The target is the phage tail assembly chaperone protein (TAC) from Bacillota.

Target sequence: MYKEIEVETQEGKKTFPFLATGTTAYRYKQCFHQDLMIALNNMEDTADDQADMTVGDKLAYIMNAQAEKKDMNKLNVESFLEWADQFDGAELFLHMRDFVSMYLGSRQTTSTPKKGVSRPTGK

Starting design, a 75-residue minibinder: SLKEEIELKIGEIAIKTMEKVAELAKKRSPKLEHIANRIIEKLKEIIAAGDFEALAEFGILSLKMAKKMIKEIFN

Co-folded model of the target and the binder:
Amino acid sequence: MYKEIEVETQEGKKTFPFLATGTTAYRYKQCFHQDLMIALNNMEDTADDQADMTVGDKLAYIMNAQAEKKDMNKLNVESFLEWADQFDGAELFLHMRDFVSMYLGSRQTTSTPKKGVSRPTGK
Amino acid sequence: SLKEEIELKIGEIAIKTMEKVAELAKKRSPKLEHIANRIIEKLKEIIAAGDFEALAEFGILSLKMAKKMIKEIFN
Repeated sequence: MYKEIEVETQEGKKTFPFLATGTTAYRYKQCFHQDLMIALNNMEDTADDQADMTVGDKLAYIMNAQAEKKDMNKLNVESFLEWADQFDGAELFLHMRDFVSMYLGSRQTTSTPKKGVSRPTGK
Repeated sequence: SLKEEIELKIGEIAIKTMEKVAELAKKRSPKLEHIANRIIEKLKEIIAAGDFEALAEFGILSLKMAKKMIKEIFN
């Protein structure tokens, strides 16, 4: 799933490309050493006050890097922090629903393109 | 509806809590004060749009963020 999203930066509003693919969760884990689905579940769990509230920011970084065709093996926490510094302090958090819905939508598209089942049946 | 009343209440609590965070951050952390004010603005925008499901979702996330911001202000 590909989208361009307008976000506020320190230099004004800019439009950034984001791409969610079947490899998004793998690349998230490779970059941040955390499981994306566990992090999302912990963030949504109202009883869990230890959740990483930057999951959406990190997801946005991976999806931006995928859309820009960056070398995913060179991405790390430091490059994420450098990238995130261009935004107004809360901007990525304010767009979290957009980033999470892109990721979740990409899983549905790759898994169930016709009938809402996890794999298509042949003709 | 009862569901929508609960969703609005979550949003109102999130705004009040984040207003307290902004006040605590004043003169201590301009960065955290700015973040709190941006979150308050977003919650108010969602209320004005009447998207009560979005309000509850972002309200809960905002309450969790407020707890972490308070810890950061006093650490």

All structures and binding effects here are model predictions, so experiments could tell a different story.

How does predicted affinity change with H34Y and K68D? His34, on the binder's second helix, hydrogen-bonds to the target's Asp88. Lys68, on the third helix, hydrogen-bonds to the backbone of target Ala51 and rests against Met53.

Prediction: It falls, and the mutant has no reliable pose. Aspartate cannot donate lysine's hydrogen bond and brings negative charge toward an acidic target loop, though the loss of histidine may matter too.

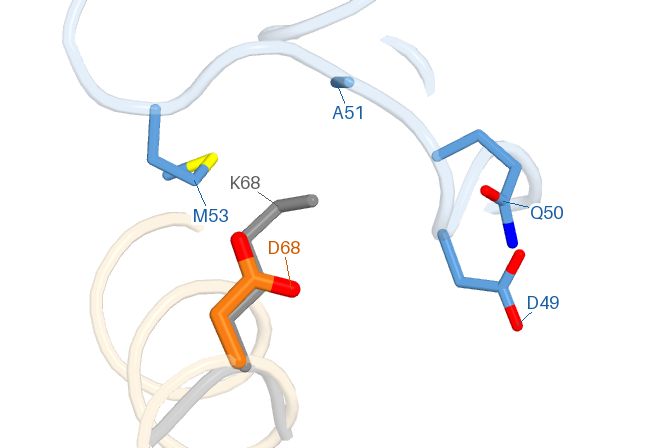
K68D overlaid on the earlier pose near Asp49, Ala51 and Met53, with the old side chain gray, the new one orange and target residues blue. In every panel, a dashed line is a polar contact in that particular model; the discussion ignores those that don't recur across predictions.

Is the K42R and F58Y mutant predicted to bind less well than the baseline, our best design so far? Lys42 on the second helix touches the target's Leu94, while Phe58 on the third lies against both Phe93 and Leu94.

Prediction: Yes, less well, and its placement is uncertain. Both substitutions look conservative, but a hydroxyl or a broad guanidinium group may sit poorly on this hydrophobic patch.

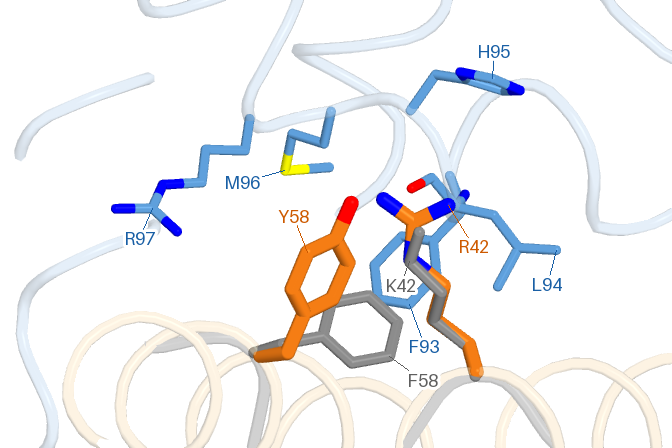
F58Y and K42R overlaid on the earlier pose near target Phe93, Leu94 and Arg97.

Before S62F and M65D go on an order sheet, are they expected to hurt binding? Both sit on the third helix, where Ser62 grazes the target's Phe93 and Met65 contacts Met53 and Phe93.

Prediction: Yes, modelled binding suffers, and no clear pose emerges. Burying aspartate between hydrophobic residues is probably costly, and phenylalanine may be too big for serine's space.

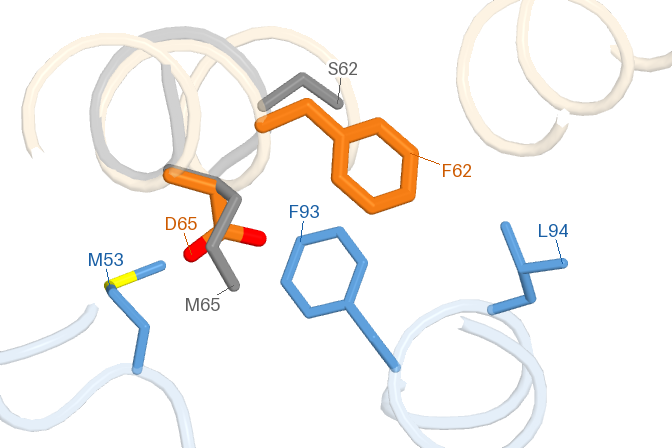
M65D and S62F overlaid on the earlier pose beside target Met53, Phe93 and Leu94.

What do M65Y and K68Y do to computed affinity? These third-helix neighbors share the target's Met53, with Met65 also reaching Phe93 and Lys68 bonding to the Ala51 backbone.

Prediction: They lower it, leaving the binding geometry unresolved. Two rings a turn apart might crowd Met53, or the loop might miss lysine's charge. This pair alone cannot separate those possibilities.

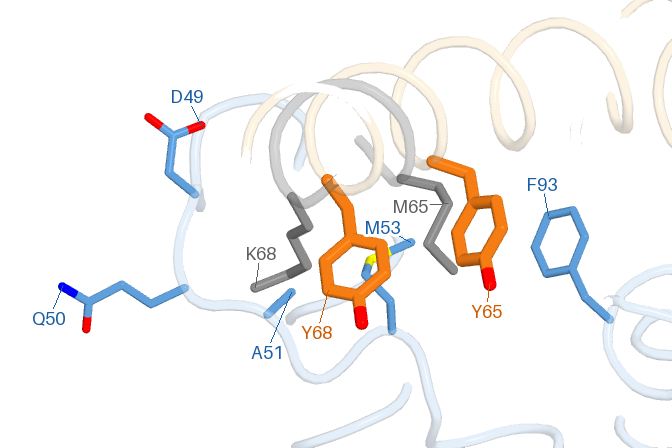
K68Y and M65Y with target Ala51, Met53 and Phe93.

Would I39V and K64R disrupt modelled binding? Ile39 on the second helix meets the target's Phe93. Lys64 on the third touches Met53 and hydrogen-bonds to the backbone of Asn42, Met43 and Asp45.

Prediction: Yes, computed binding weakens, with no dependable pose. Lysine's compact tip may fit that cluster of backbone oxygens better than arginine's flat one, and the shorter valine could leave a gap beside Phe93.

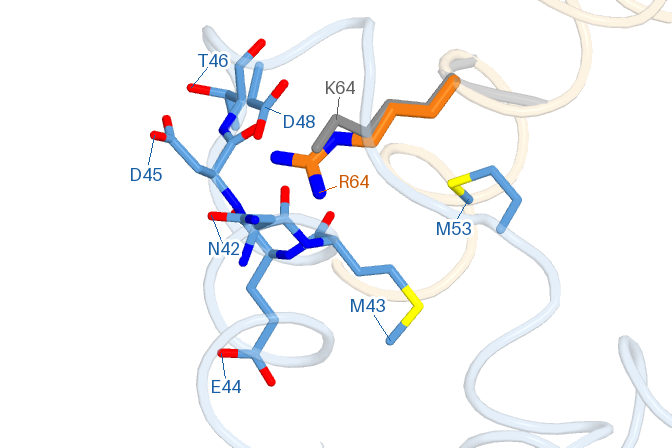
K64R overlaid on the earlier pose near target Asn42, Met43, Asp45 and Met53.

What change in predicted affinity follows from K42N and I60E? Lys42 on the second helix leans on the target's Leu94, and Ile60 on the third just brushes Thr46.

Prediction: Computed affinity falls, and the model cannot place the mutant with confidence. Asparagine lacks lysine's long hydrocarbon stem for covering Leu94, while glutamate may be repelled by the acidic residues around Thr46.

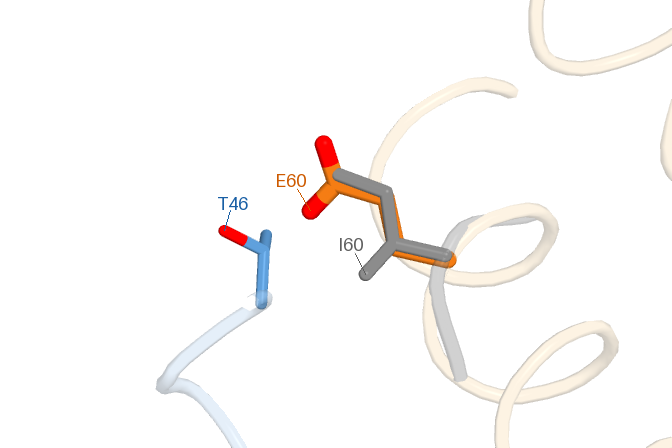
I60E overlaid on the earlier pose next to target Thr46.

Is the R38N and A54D mutant expected to be a weaker binder than the baseline? Arg38 on the second helix forms salt bridges with the target's Asp88 and Glu91 and contacts Ala90 and Leu94. Ala54 on the third barely reaches Arg97.

Prediction: Yes, it is modelled as weaker, and its pose is unsettled. Asparagine has neither arginine's charge nor its reach, a plausible cause. Any attraction between the new aspartate and Arg97 seems insufficient to rescue the pair.

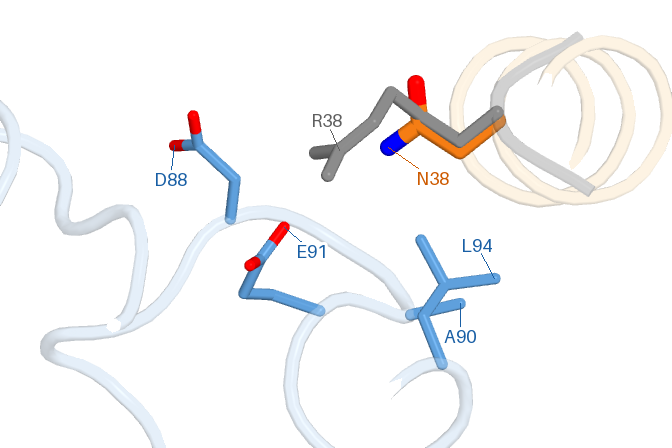
R38N with target Asp88, Ala90, Glu91 and Leu94.

Before ordering K68Y with K71Y, should we expect binding to suffer? On the third helix, Lys68 engages the target's Ala51 backbone and Met53, while Lys71 has no lasting contact.

Prediction: Yes, it suffers, and no trustworthy pose results. Both mutants carrying K68Y have lost ground, which suggests a preference for lysine beside this acidic loop, although neither isolates that substitution.

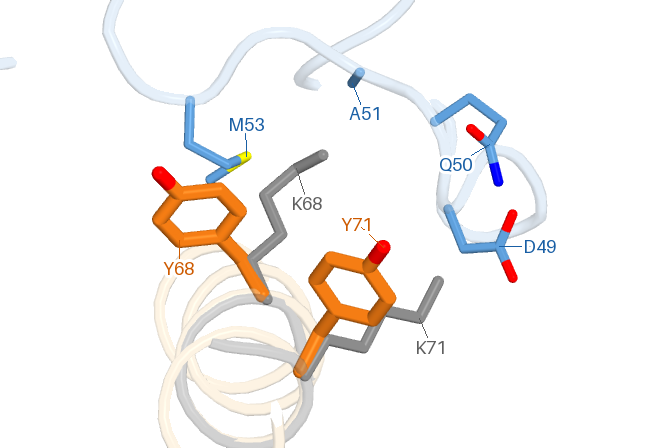
K68Y and K71Y overlaid on the earlier pose near target Asp49, Ala51 and Met53.

What do I46E and A54P do to predicted affinity for the target? Ile46 on the second helix makes no steady contact, and Ala54, early in the third, only skims the target's Arg97.

Prediction: They leave it about unchanged, though the pose is uncertain. Neither original residue contributes much contact, and proline is often tolerated near the start of a helix, which may explain the indifference. The starting design remains the baseline.

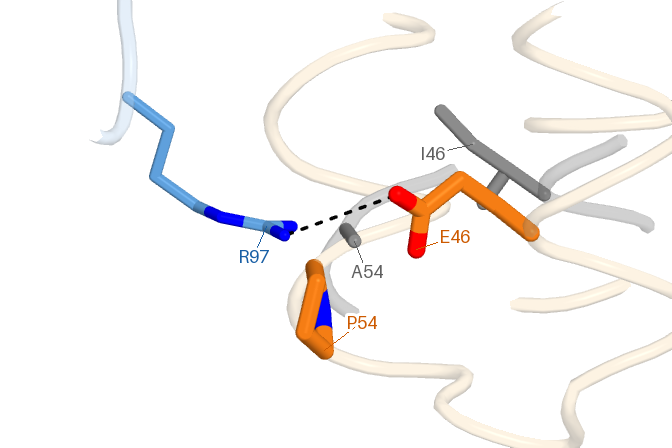
A54P and I46E with target Arg97.

Would I35V and D51H disturb computed binding? Ile35 on the second helix covers the target's Gly89 and Ala90. Asp51, in the loop before the third helix, forms a salt bridge with Arg97.

Prediction: Yes, predicted binding drops, without a convincing pose. Histidine gives up the negative charge that suits Arg97, and valine may cover the small loop residues less fully. Either could be responsible.

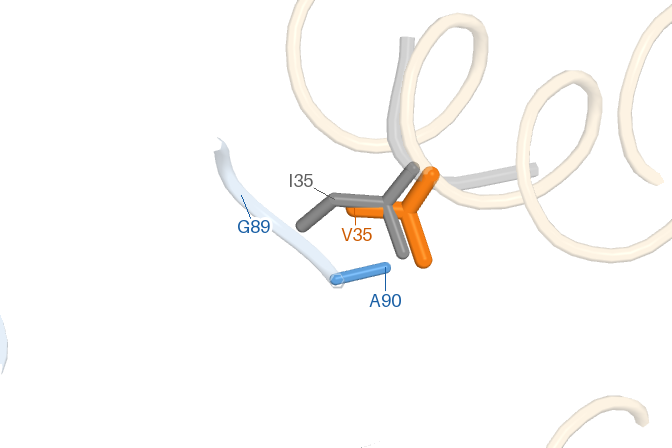
I35V beside target Gly89 and Ala90.

How does predicted affinity respond to L61Y and M65Y? On the third helix, Leu61 contacts the target's Met43 and Phe93, and Met65 contacts Met53 and Phe93.

Prediction: It rises, and this mutant becomes the baseline. Both tyrosines keep the old partners, with Tyr61 adding Met96 and Tyr65 adding Ala90. The rings probably fill this methionine-rich surface more completely. The gain comes even though His34 and Arg38 lose their bonds to target Asp88, and Lys64 loses its bond to the Met43 backbone. M65Y fared worse alongside K68Y, so its companion substitution matters.

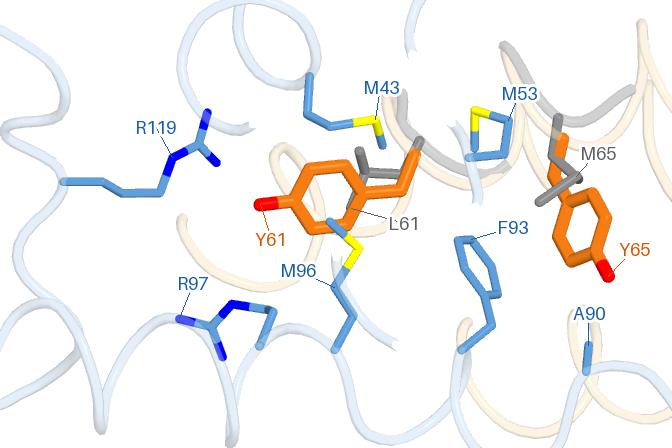
L61Y and M65Y among target Met43, Met53, Ala90, Phe93 and Met96.

Is the K64R and K67I mutant predicted to bind less well than the new baseline? On the third helix, Lys64 now hydrogen-bonds to the backbone of the target's Asn42, Asp45 and Asp48 and touches Met53. Lys67 makes glancing contact with Asp49.

Prediction: Yes, far less well, and its position on the target is unclear. K64R has now appeared in two mutants modelled as weaker, consistent with a site shaped for lysine. Removing a positive charge near Asp49 could also contribute.

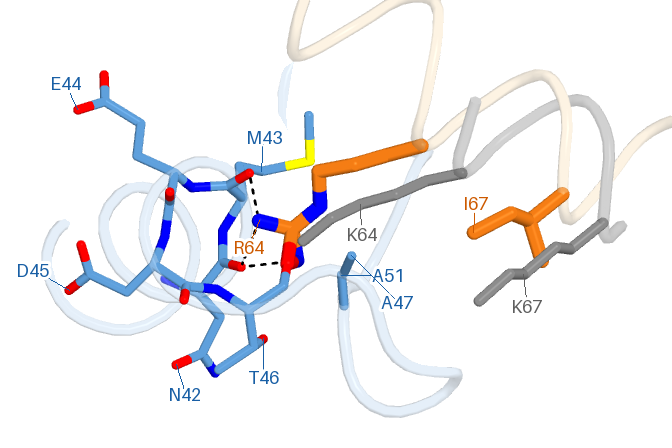
K64R and K67I near target Asn42, Met43, Asp45 and Ala51.

Before F52L and A56G join the order, are they expected to hurt binding? Phe52 and Ala56 lie early in the third helix, and neither is in steady contact with the target.

Prediction: No, modelled binding improves, and both are carried forward. The new residues also stay clear of the target, but Tyr61 gains a contact with target Arg97. Smaller side chains may let the helix settle differently, though that is only an inference.

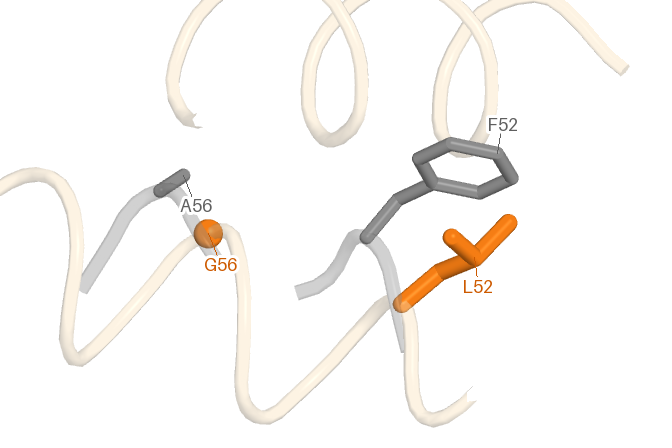
F52L and A56G, with no target residue close enough to draw.

What do K16E and P30S do to computed affinity? Lys16 is on the first helix and Pro30 is at the start of the second, both without a regular partner on the target.

Prediction: They raise it, so the baseline takes on both. Neither new residue makes a steady target contact, and the interface offers no explanation. An effect on the binder's own fold is possible.

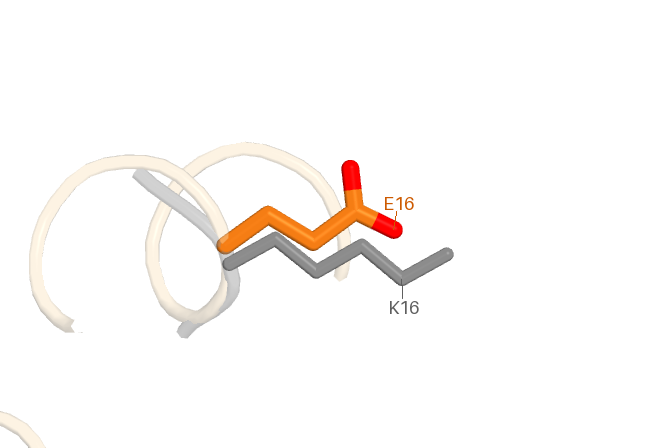
K16E, with no target residue near enough to show.

Would Y61L and Y65K disrupt modelled binding? On the third helix, Tyr61 lies against the target's Met43, Phe93, Met96 and Arg97 and hydrogen-bonds to Glu44. Tyr65 touches Met53, Ala90 and Phe93.

Prediction: Yes, computed binding is much weaker. Leu61 contacts Met43, Met53, Phe93 and Met96 but loses Glu44 and Arg97, and Lys65 keeps only Phe93. The binder's Glu57 also stops nestling against Arg97. His34 and Arg38 recover their bonds to target Asp88, and Arg38 regains Ala90, yet the design is far worse off. Aromatic coverage of the central patch appears to be worth more than those bonds at its edge.

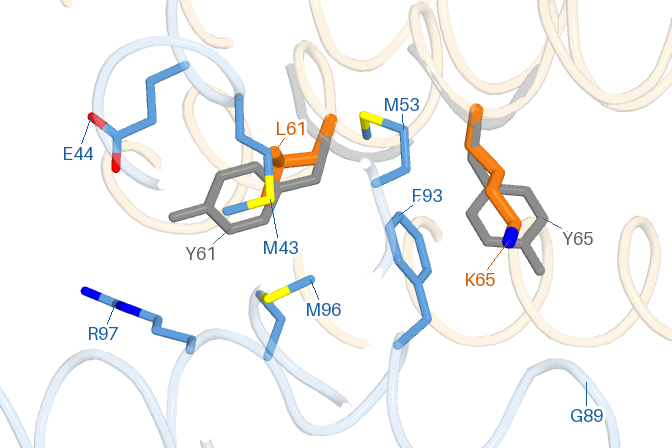
Y61L and Y65K with target Met43, Glu44, Met53, Phe93, Met96 and Arg97.

Which way does predicted affinity move with V21T and I47K? Val21 on the first helix and Ile47 on the second have no persistent contact with the target.

Prediction: It rises, and both substitutions enter the baseline. Thr21 and Lys47 remain off the interface, and Tyr65 even loses its contact with target Ala90, so the contacts do not account for the gain. The more polar side chains may act indirectly through the helical bundle.

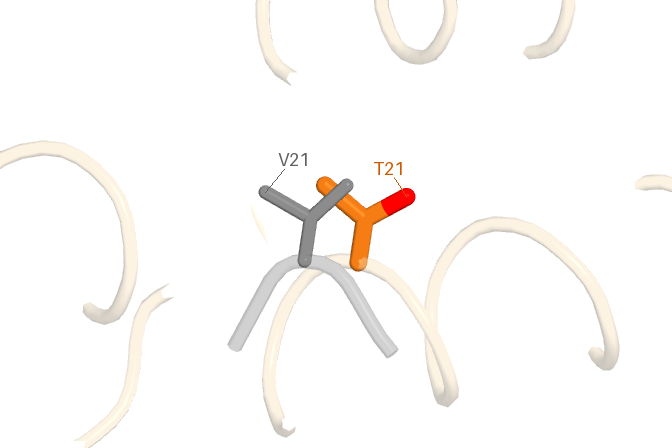
V21T, with no target residue within drawing range.

Does the K3E and R38Y mutant fall short of the baseline? Lys3 on the first helix makes no steady contact. Arg38 on the second holds a salt bridge with the target's Glu91 and touches Leu94.

Prediction: Yes, it is expected to bind far less well, with no reliable pose. Tyrosine, like asparagine earlier, cannot form that salt bridge. Position 38 is the likelier culprit because it touches the target, though K3E is not cleared.

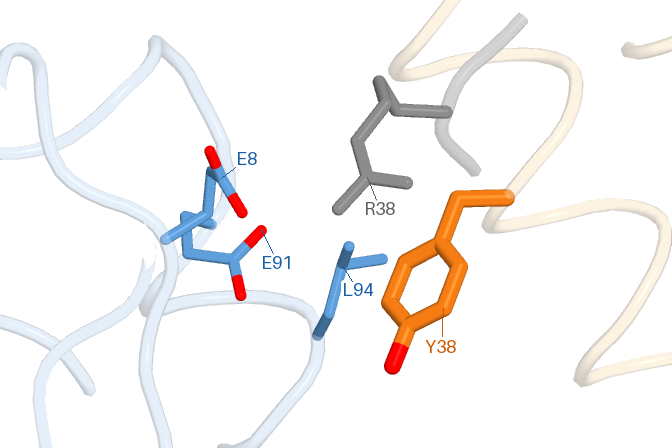
R38Y near target Glu8, Glu91 and Leu94.

Before anyone orders S62I with K68R, are they expected to harm binding? On the third helix, Ser62 lightly touches the target's Phe93 and Lys68 rests on Met53.

Prediction: Yes, predicted binding suffers badly, and the pose is in doubt. Isoleucine, like phenylalanine before it, may crowd a spot suited to a small residue. Arginine keeps the charge at position 68, so any harm there would more likely come from shape.

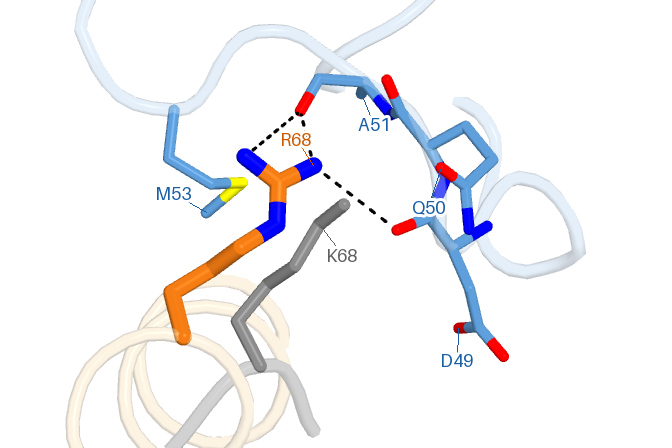
K68R beside target Asp49, Gln50, Ala51 and Met53.

The best design overall carries K16E, V21T, P30S, I47K, F52L, A56G, L61Y and M65Y. It is predicted to bind far better than the starting design, with a confidently modelled interface.

Final sequence: SLKEEIELKIGEIAIETMEKTAELAKKRSSKLEHIANRIIEKLKEIKAAGDLEALGEFGIYSLKYAKKMIKEIFN

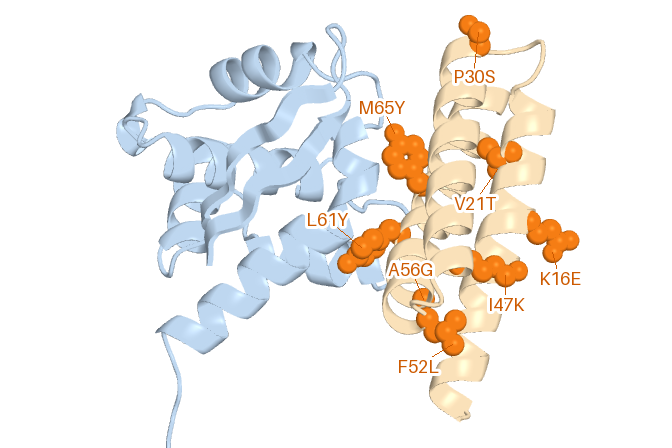
The final complex, with the target pale blue, the binder pale orange and side chains that differ from the start as orange spheres.

For this target, the predictions favor hydrophobic coverage centered on Phe93 and extending to Met43, Met53, Leu94 and Met96. The binder's Phe58, Tyr61 and Tyr65 supply the rings, with Tyr61 also hydrogen-bonding to target Glu44. From the second helix, Ile39 meets Phe93, Lys42 lays its stem on Leu94, and Ile35 covers Gly89 and Ala90.

Around that patch, the predictions favor complementary charge. Binder Arg38 pairs with target Glu91, Glu57 with Arg97, and Lys71 with Asp49. Lys64 bonds to the backbone of Asn42, Asp45 and Asp48, while Lys68 rests on Met53. Bonds to Asp88 appear dispensable, and substitutions away from the interface can help for reasons the contacts leave open.

The predictions argue against charge at binder position 65, bulk at 62, losing arginine at 38, and replacing lysine at 42, 64 or 68, even with arginine. Because every substitution came paired with another, these are recurring patterns rather than isolated effects.